# Minibinder design against a cyanobacterial PilT domain protein

The target is a PilT protein domain protein from Cyanophyceae.

Target sequence: MLLIDTSIWIEVLRDKSKVKAKRLQTIIGDRNYYLPIFTKMELLQGCKNESEWGKINSYLAVQNYLEPDYNSIWENSARLYFELRRKGLTIRSNIDCGIAIVAMENNVILYHCDRDFEAIAKHTILRQKKLNLSQDVSS

Starting binder: KITFESLEEAYAFLKSIFVDDDPDEDDLEFVKVLLKIILKNNKKVLANVKFDEKAFEEFLKKQ

This is the structural model for those sequences.
């Protein structure tokens, strides 16, 4: 099971040449994948107009999601961000801590193209794989 | 929750999202790749239709 971060979906959905989508297809292979529930918010908030909102919202409706423990996610995300900052790490997206927690709580590998997750993994039990969808690479 | 009664309906849905009035070959290939990714991962979106990879690949060739 894979968890595919927002950063990968942005790369794929922007790229109409099919190169990045095809590479993602090859990397996934026959494995099942999920989106973090926070990816709904991140993709929707990036929309520039109502037409794009409707299209992205429709795309998100056919996907499968992993969710955090809603009783604790906000405090745990704040705690993770606080601890990383005390170690000298400033995470550029407020949601990255939440996504990392979703991956850890669900025991899945987070696939991404955002170096902040590599930094998080150095200080947590996060399993992660950084992808480069701009190159001819195998999974 | 969205479900489709056929491969044709699922393909048309994704085309409506990602393809404008004058699609080129790359646009259609993008939609086909995304459809394959989604359907292999979420077979429940096909109501009352068993996913058959061979039949699906043949469907895609016709599109």
């Amino acid at each position: 099971m894979l968890l595919i971060d927002t950063s990968i979906w942005i790369e794929v959905l922007r790229d109409k040449s099919k190169v990045k989508a095809k590479r993602l297809q090859t990397i996934i292979g026959d494995r099942n994948y999920y989106l973090p529930i926070f990816t709904k918010m991140e993709l929707l908030q990036g929309c520039k107009n109502e037409s794009e909102w409707g299209k992205i919202n429709s795309y998100l409706a056919v996907q499968n999601y992993l969710e955090p423990d809603y009783n604790s996610i906000w405090e745990n995300s704040a705690r993770l961000y606080f601890e990383l900052r005390r170690k000298g790490l400033t995470i550029r997206s407020n949601i990255d801590c939440g996504i990392a927690i979703v991956a850890m709580e669900n025991n899945v590998i987070l696939y991404h193209c955002d170096r902040d997750f590599e930094a998080i993994a150095k200080h947590t039990i996060l399993r992660q794989k950084k992808l480069n969808l701009s190159q001819d690479v195998s999974s | 929750k969205i479900t489709f009664e056929s491969l044709e309906e699922a393909y048309a849905f994704l085309k409506s999202i990602f393809v404008d009035d004058d699609p080129d070959e790359d646009d259609l290939e993008f939609v086909k790749v995304l459809l394959k990714i989604i359907l292999k991962n979420n077979k429940k979106v096909l109501a009352n239709v068993k996913f058959d990879e061979k039949a699906f690949e043949e469907f895609l060739k016709k599109q």

All structures and binding effects described here were predicted by computation, and none was measured.

## Step 1: E29A, V33S and K40D

The binder with E29A, V33S and K40D ranked worse than the starting design, which remained the baseline. In the binder's second helix, V33 had rested against target A21, K22 and Q25, whereas serine reached only A21. K40D replaced a salt bridge to target D30 with a like charge near it. Position 29 had no lasting contact in either form, so the other two changes were the likelier causes.

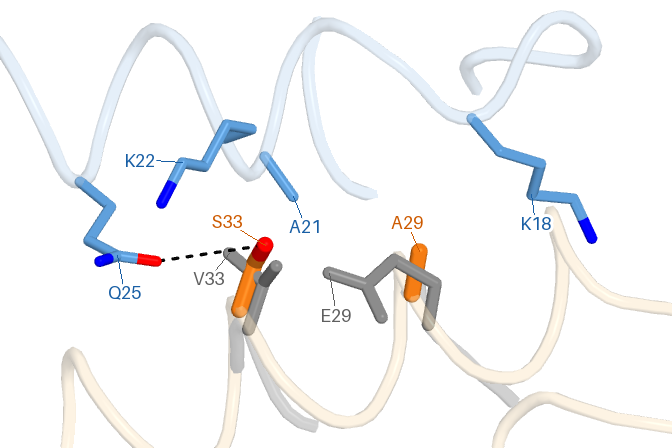
V33S and E29A beside target K18, A21, K22 and Q25, with old side chains in gray, new ones in orange and target residues in blue. In every panel, a dashed line is a polar contact in that particular model; the text counts only contacts that most of the models share.

## Step 2: D20E, F30L and V45I

With D20E, F30L and V45I, the modelled interface deteriorated, and the baseline was kept. The ring of binder F30, in the second helix, had covered target L13, K18 and A21, but leucine only grazed that area. Of the loop changes, I45 improved contact with target V62, while position 20 stayed uninvolved. Losing the broad aromatic surface may have outweighed the gain.

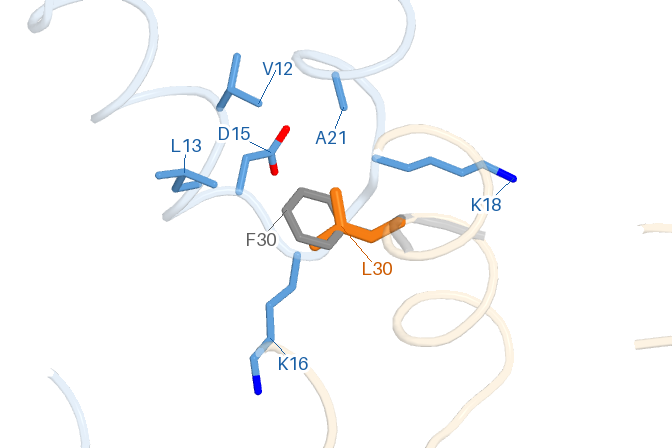
F30L with target V12, L13, D15, K16, K18 and A21.

## Step 3: F13Y, I37M and K40R

F13Y, I37M and K40R together were computed to be favorable and became the baseline. In the binder's first helix, Y13 kept the ring contacts with target S58 and V62 and added a hydrogen bond to the S58 backbone. In the second, the longer, flexible M37 reached target L24 as well as Q25 and Y33, and R40 preserved the salt bridge to target D30. Binder N41 also gained a backbone hydrogen bond to target N64. The set extended existing contacts, though no single change could be credited.

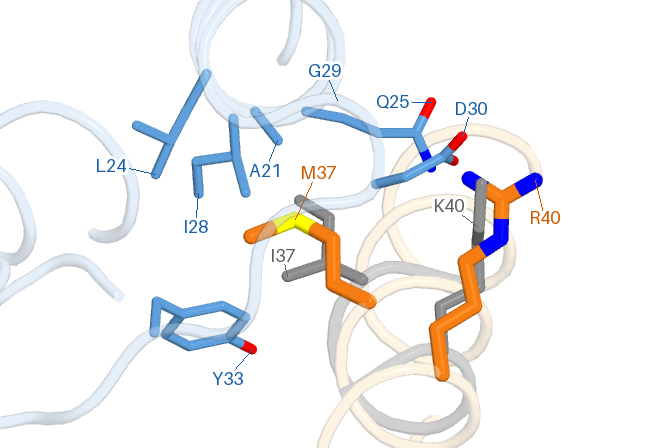
I37M and K40R with target L24, Q25, D30, Y33 and their neighbors.

## Step 4: M37S, R40Q and N41S

The combination of M37S, R40Q and N41S ranked far worse and was dropped. These second-helix positions had supplied packing against target L24, Q25 and Y33, the salt bridge to D30, and hydrogen bonds to Y33 and N64. The variant could not be placed reliably on the target, so its contacts were unknown. Shortening all three side chains and removing the charge plausibly left too little to hold this stretch.

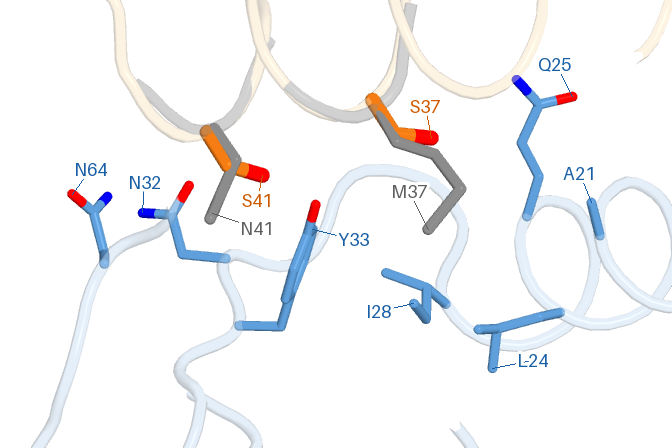
M37S and N41S, overlaid on the earlier design's pose, with target L24, Q25, Y33, N64 and nearby residues.

## Step 5: I38A

I38A alone was computed to be strongly unfavorable, leaving the baseline unchanged. From the binder's second helix, isoleucine had lain against target Y59 and V62. Alanine made only glancing contact with target Y33, V62 and Q63, and binder I17 lost its contact with Y59 too. A lone methyl group probably left this space underfilled, with no polar interaction to compensate.

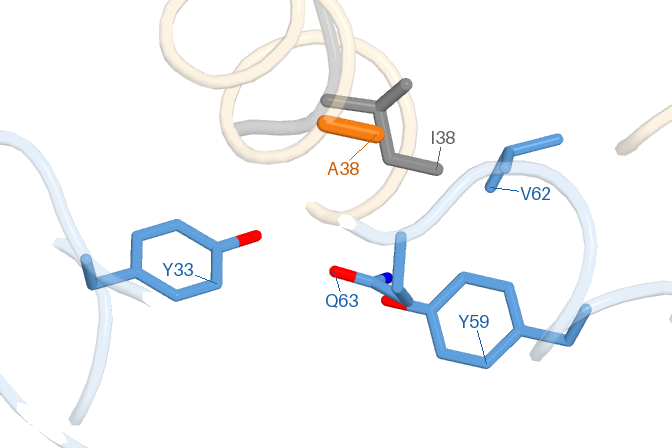
I38A with target Y33, Y59, V62 and Q63.

## Step 6: I2V, Y13R and R40N

The modelled interface deteriorated under I2V, Y13R and R40N, and none was retained. Binder R13 made no lasting contact where tyrosine had both packed and hydrogen bonded. N40 gave up the salt bridge to target D30 and merely brushed N32, and the hydrogen bond from binder N42 to target N64 disappeared. V2, in the N-terminal loop, still met target A61 and V62, which pointed to the lost ring or charge as the likelier cause.

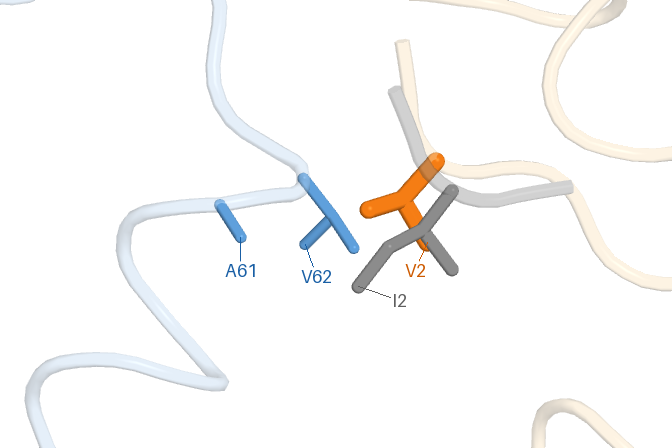
I2V with target A61 and V62.

## Step 7: F18I

The single change F18I ranked worse and was set aside. The phenylalanine in the binder's first helix had spanned target L13 and Y59. Isoleucine held on to neither, and binder L34 also lost contact with Y59. Hydrophobicity alone was apparently insufficient here without the reach of the ring.

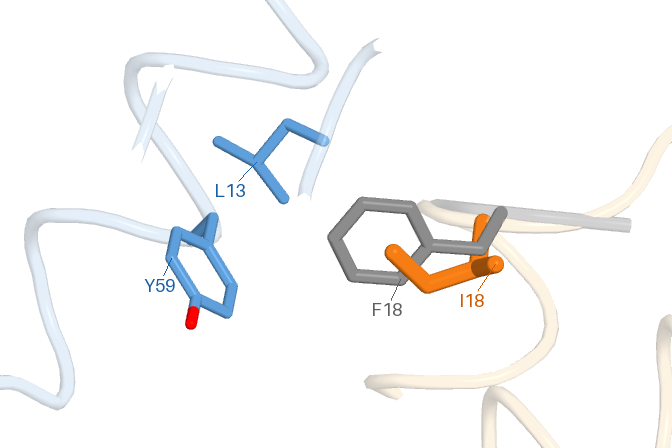
F18I with target L13 and Y59.

## Step 8: I38T

I38T improved the modelled interface and entered the baseline. Threonine gave up contact with target Y59, but stayed against V62 and formed a hydrogen bond to Q63. Binder M37 also gained a backbone hydrogen bond to target Y33. Taken with I38A, this suggested that the site needed some branched bulk and rewarded a hydroxyl able to reach its polar edge.

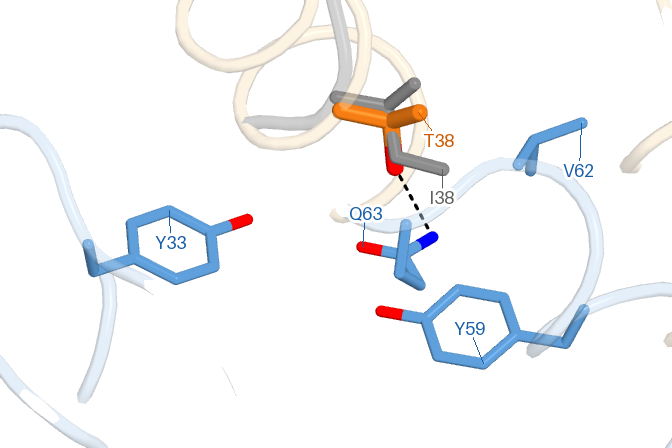
I38T with target Y33, Y59, V62 and Q63.

## Step 9: L14F, I17V and L34M

L14F, I17V and L34M left the ranking about level, so the baseline stood. In the binder's first helix, F14 gained packing against target Y59 and V62, while the shorter V17 lost Y59. M34, in the second helix, added target V12. Elsewhere, binder D20 formed a salt bridge with target K55 and binder M37 lost its packing against target Y33. Gains and losses may have cancelled.

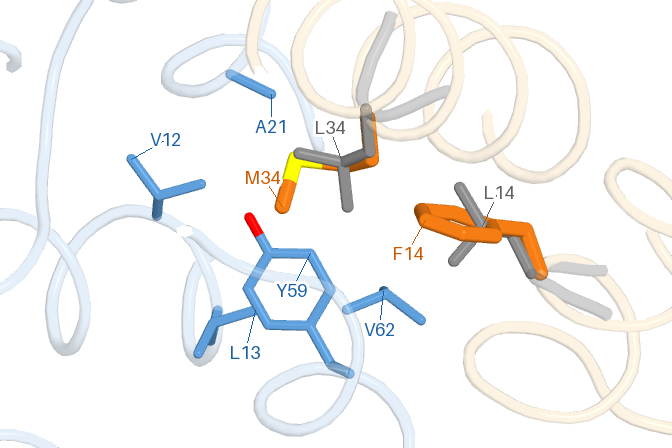
L34M and L14F with target V12, L13, A21, Y59 and V62.

## Step 10: F4Y

F4Y ranked far worse than the baseline and was discarded. F4, in the binder's N-terminal loop, had sat against target V62, which tyrosine scarcely reached. Binder Y13 also lost V62 and exchanged its hydrogen bond to the target S58 backbone for another to the same residue. The added hydroxyl may have fitted poorly in this nonpolar cluster and displaced both rings.

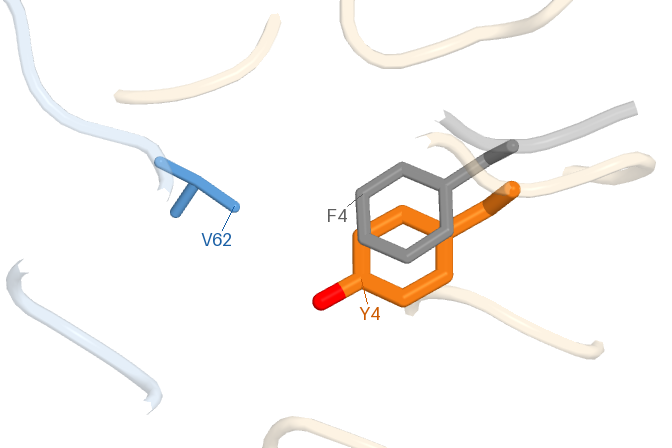
F4Y with target V62.

## Step 11: I2T, D27P and F30Y

Together, I2T, D27P and F30Y were computed to be strongly unfavorable and were not kept. Binder T2 retained target V62 but lost A61, while Y30 met target K18 and A21 just as phenylalanine had. P27 removed a salt bridge that the baseline made with target K18, and proline, lacking a backbone NH, could also have disturbed the second helix. That made D27P a plausible cause, though it was not isolated.

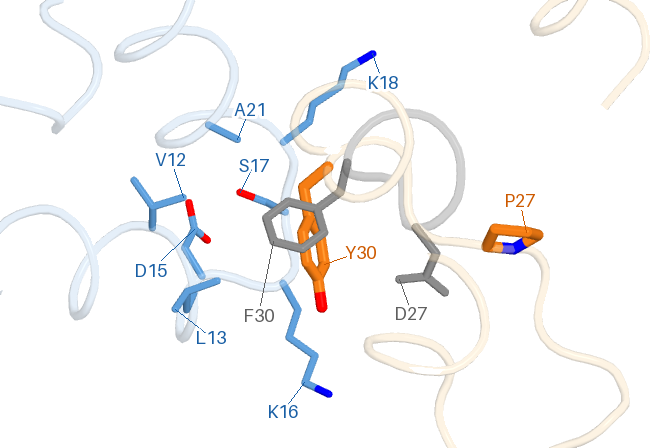
F30Y and D27P with target K18, A21 and neighboring residues.

## Step 12: I2V

On its own, I2V ranked about the same, and the baseline kept isoleucine. Valine lost target A61 but held V62, and binder V45 gained contact with V62. The loop evidently tolerated a smaller branched hydrophobe, supporting the inference that the other changes had caused the decline in step 6.

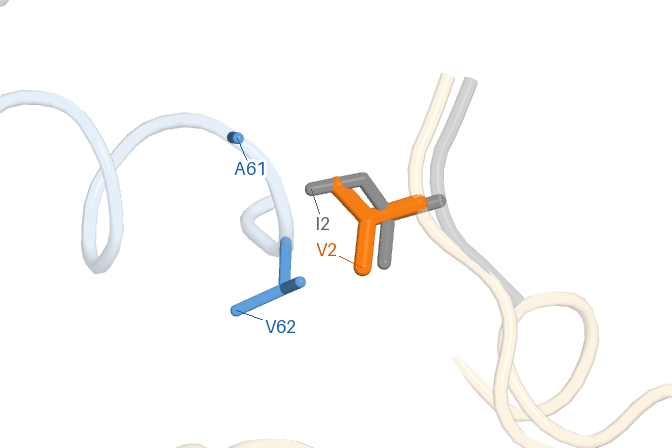
I2V with target A61 and V62.

## Step 13: V33Q, N41Q and N42S

The modelled interface deteriorated sharply with V33Q, N41Q and N42S, so the baseline held. Binder Q33 lost target Q25. At the end of the second helix, Q41 formed hydrogen bonds to target Q63 and the N64 backbone but lost the one to the Y33 backbone. In the following loop, S42 bonded to target N64 instead of the V62 backbone. New contacts also appeared near the binder's N-terminus, so the size of the decline was not readily explained. The original asparagines' fit to the target backbone may have mattered more than these replacements.

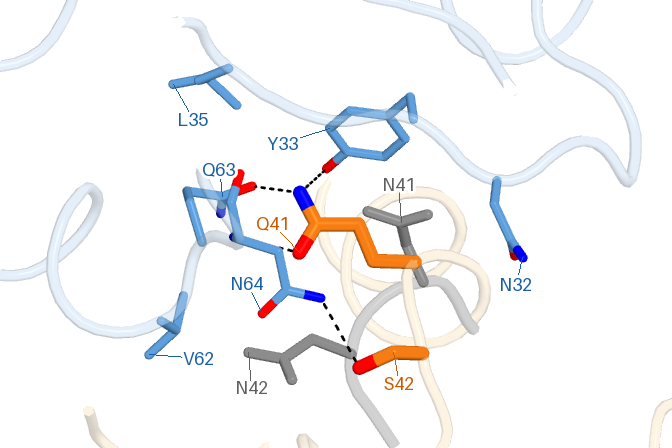
N41Q and N42S with target N32, Y33, L35, V62, Q63 and N64.

## Step 14: I2F, F30L and M37A

A variant carrying I2F, F30L and M37A ranked far worse and went no further. No dependable binding arrangement was predicted. The changes enlarged the side chain beside target A61 and V62, removed the ring against K18 and A21, and cut back the methionine that had reached L24, Q25 and Y33. Crowding, lost packing or both could have been responsible.

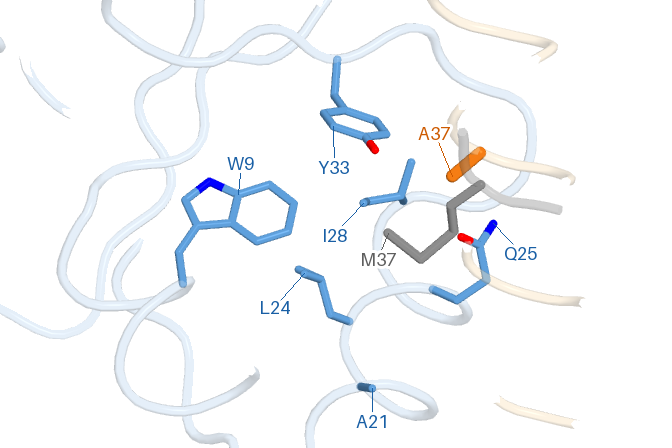
M37A with target W9, A21, L24, Q25, I28 and Y33.

## Step 15: I2K, K36S and M37F

I2K, K36S and M37F proved strongly unfavorable in the computation, and the baseline was retained. Again the binder's position on the target was uncertain. Binder K36 had only skimmed target Q25, so it had little contact to lose. More plausibly, K2 brought a charge to nonpolar target A61 and V62, or the rigid F37 could not follow methionine's path between target L24, Q25 and Y33.

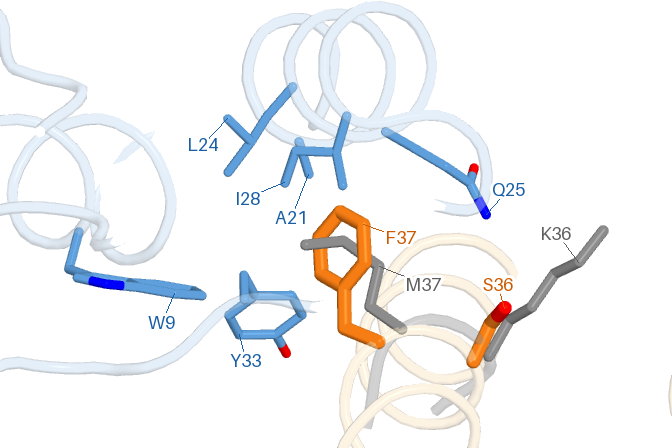
M37F and K36S with target W9, A21, L24, Q25, I28 and Y33.

## Step 16: L14V, F30Y and V33I

With L14V, F30Y and V33I, the modelled interface was essentially as good as before, and the baseline did not change. Binder Y30 kept its packing and added a hydrogen bond to the target V12 backbone, while I33 matched valine's contacts. Binder V14 and L34 both lost contact with target Y59. Tyrosine thus seemed acceptable at position 30, making it a less likely cause of the decline in step 11.

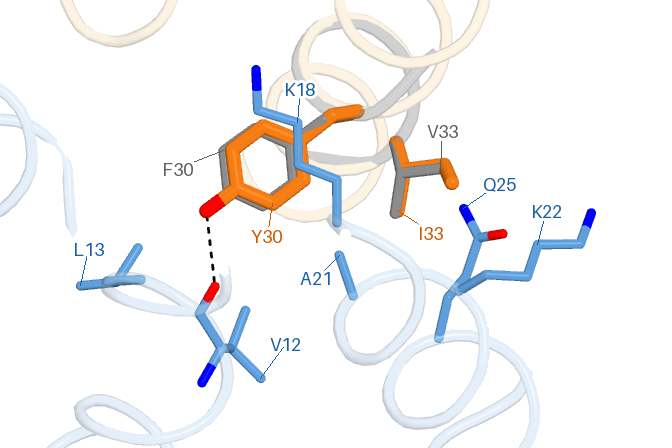
F30Y and V33I with target V12, L13, K18, A21, K22 and Q25.

## Step 17: I2V, K36Y and V45L

The set I2V, K36Y and V45L ranked better and became the baseline. Binder Y36 lay against target Q25 and binder L45 against V62, where their predecessors had made only marginal contact. V2 kept target V62, binder R40 gained a hydrogen bond to the target D30 backbone, and binder L34 lost target Y59. Since I2V alone had been neutral, the gain probably came from one or both larger side chains filling out the interface's edge.

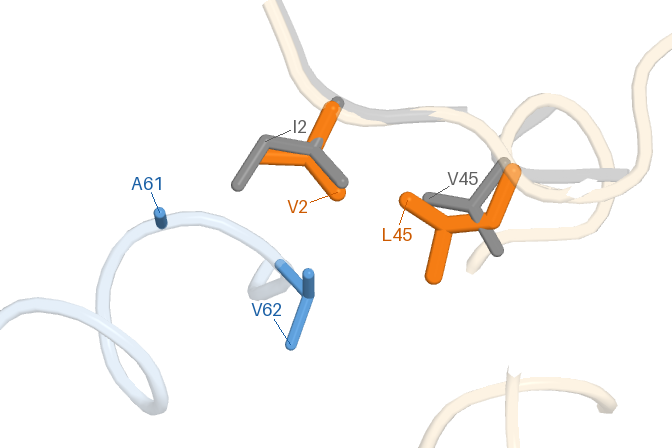
I2V and V45L with target A61 and V62.

## Step 18: L14F

L14F was computed to be roughly neutral and was not carried forward. Phenylalanine in the binder's first helix packed against target Y59 and V62, where leucine had only brushed Y59, and binder L34 gained contacts with target A21 and Y59. The contacts did not explain why this extra packing brought no benefit.

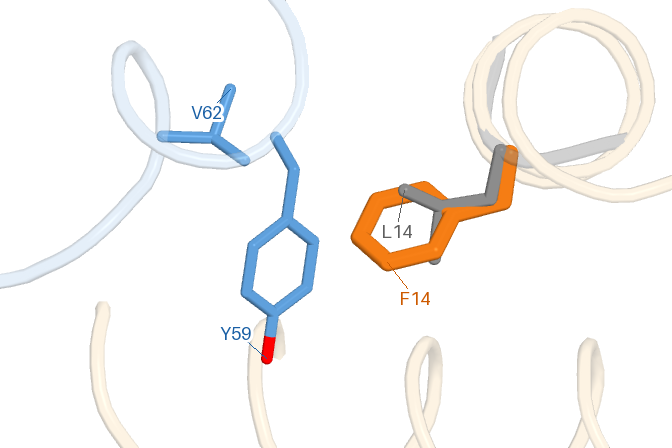
L14F with target Y59 and V62.

## The resulting design

The best design was the baseline from step 17, carrying I2V, F13Y, K36Y, I37M, I38T, K40R and V45L. It ranked far better than the start, and its interface was predicted with confidence.

Final binder: KVTFESLEEAYAYLKSIFVDDDPDEDDLEFVKVLLYMTLRNNKKLLANVKFDEKAFEEFLKKQ

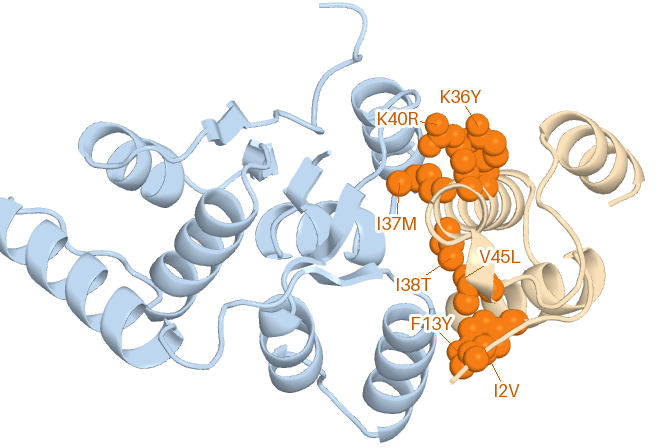
The whole final complex, with the target in pale blue, the binder in pale orange and side chains that differ from the start as orange spheres.

## What the target wants from a binder

The predictions favored a mostly nonpolar cluster around target V62 and Y59. Binder F4 against V62 and F18 across target L13 and Y59 had direct support from single changes, as did T38, which combined packing with a hydrogen bond to target Q63. Binder Y13, I17, L45 and isoleucine or valine at position 2 completed this patch. Extra bulk at position 14 gave no computed advantage.

Along the target helix carrying A21, L24 and Q25, the better-ranked binders had an aromatic ring at position 30, a branched hydrophobe at 33, tyrosine at 36 and flexible methionine at 37. Their polar contacts came from binder D27 beside target K18, R40 beside target D30, and N41 and N42 bonding to the backbone of target Y33 and V62. These preferences were less certain because they rested on combined changes.

The clearest changes to avoid, by these predictions, were tyrosine at binder position 4, isoleucine at 18 and alanine at 38. Combined changes also argued against losing the ring at 13 or 30, proline at 27, a very small or aromatic side chain at 37, losing the positive charge at 40, and replacing the asparagines at 41 and 42.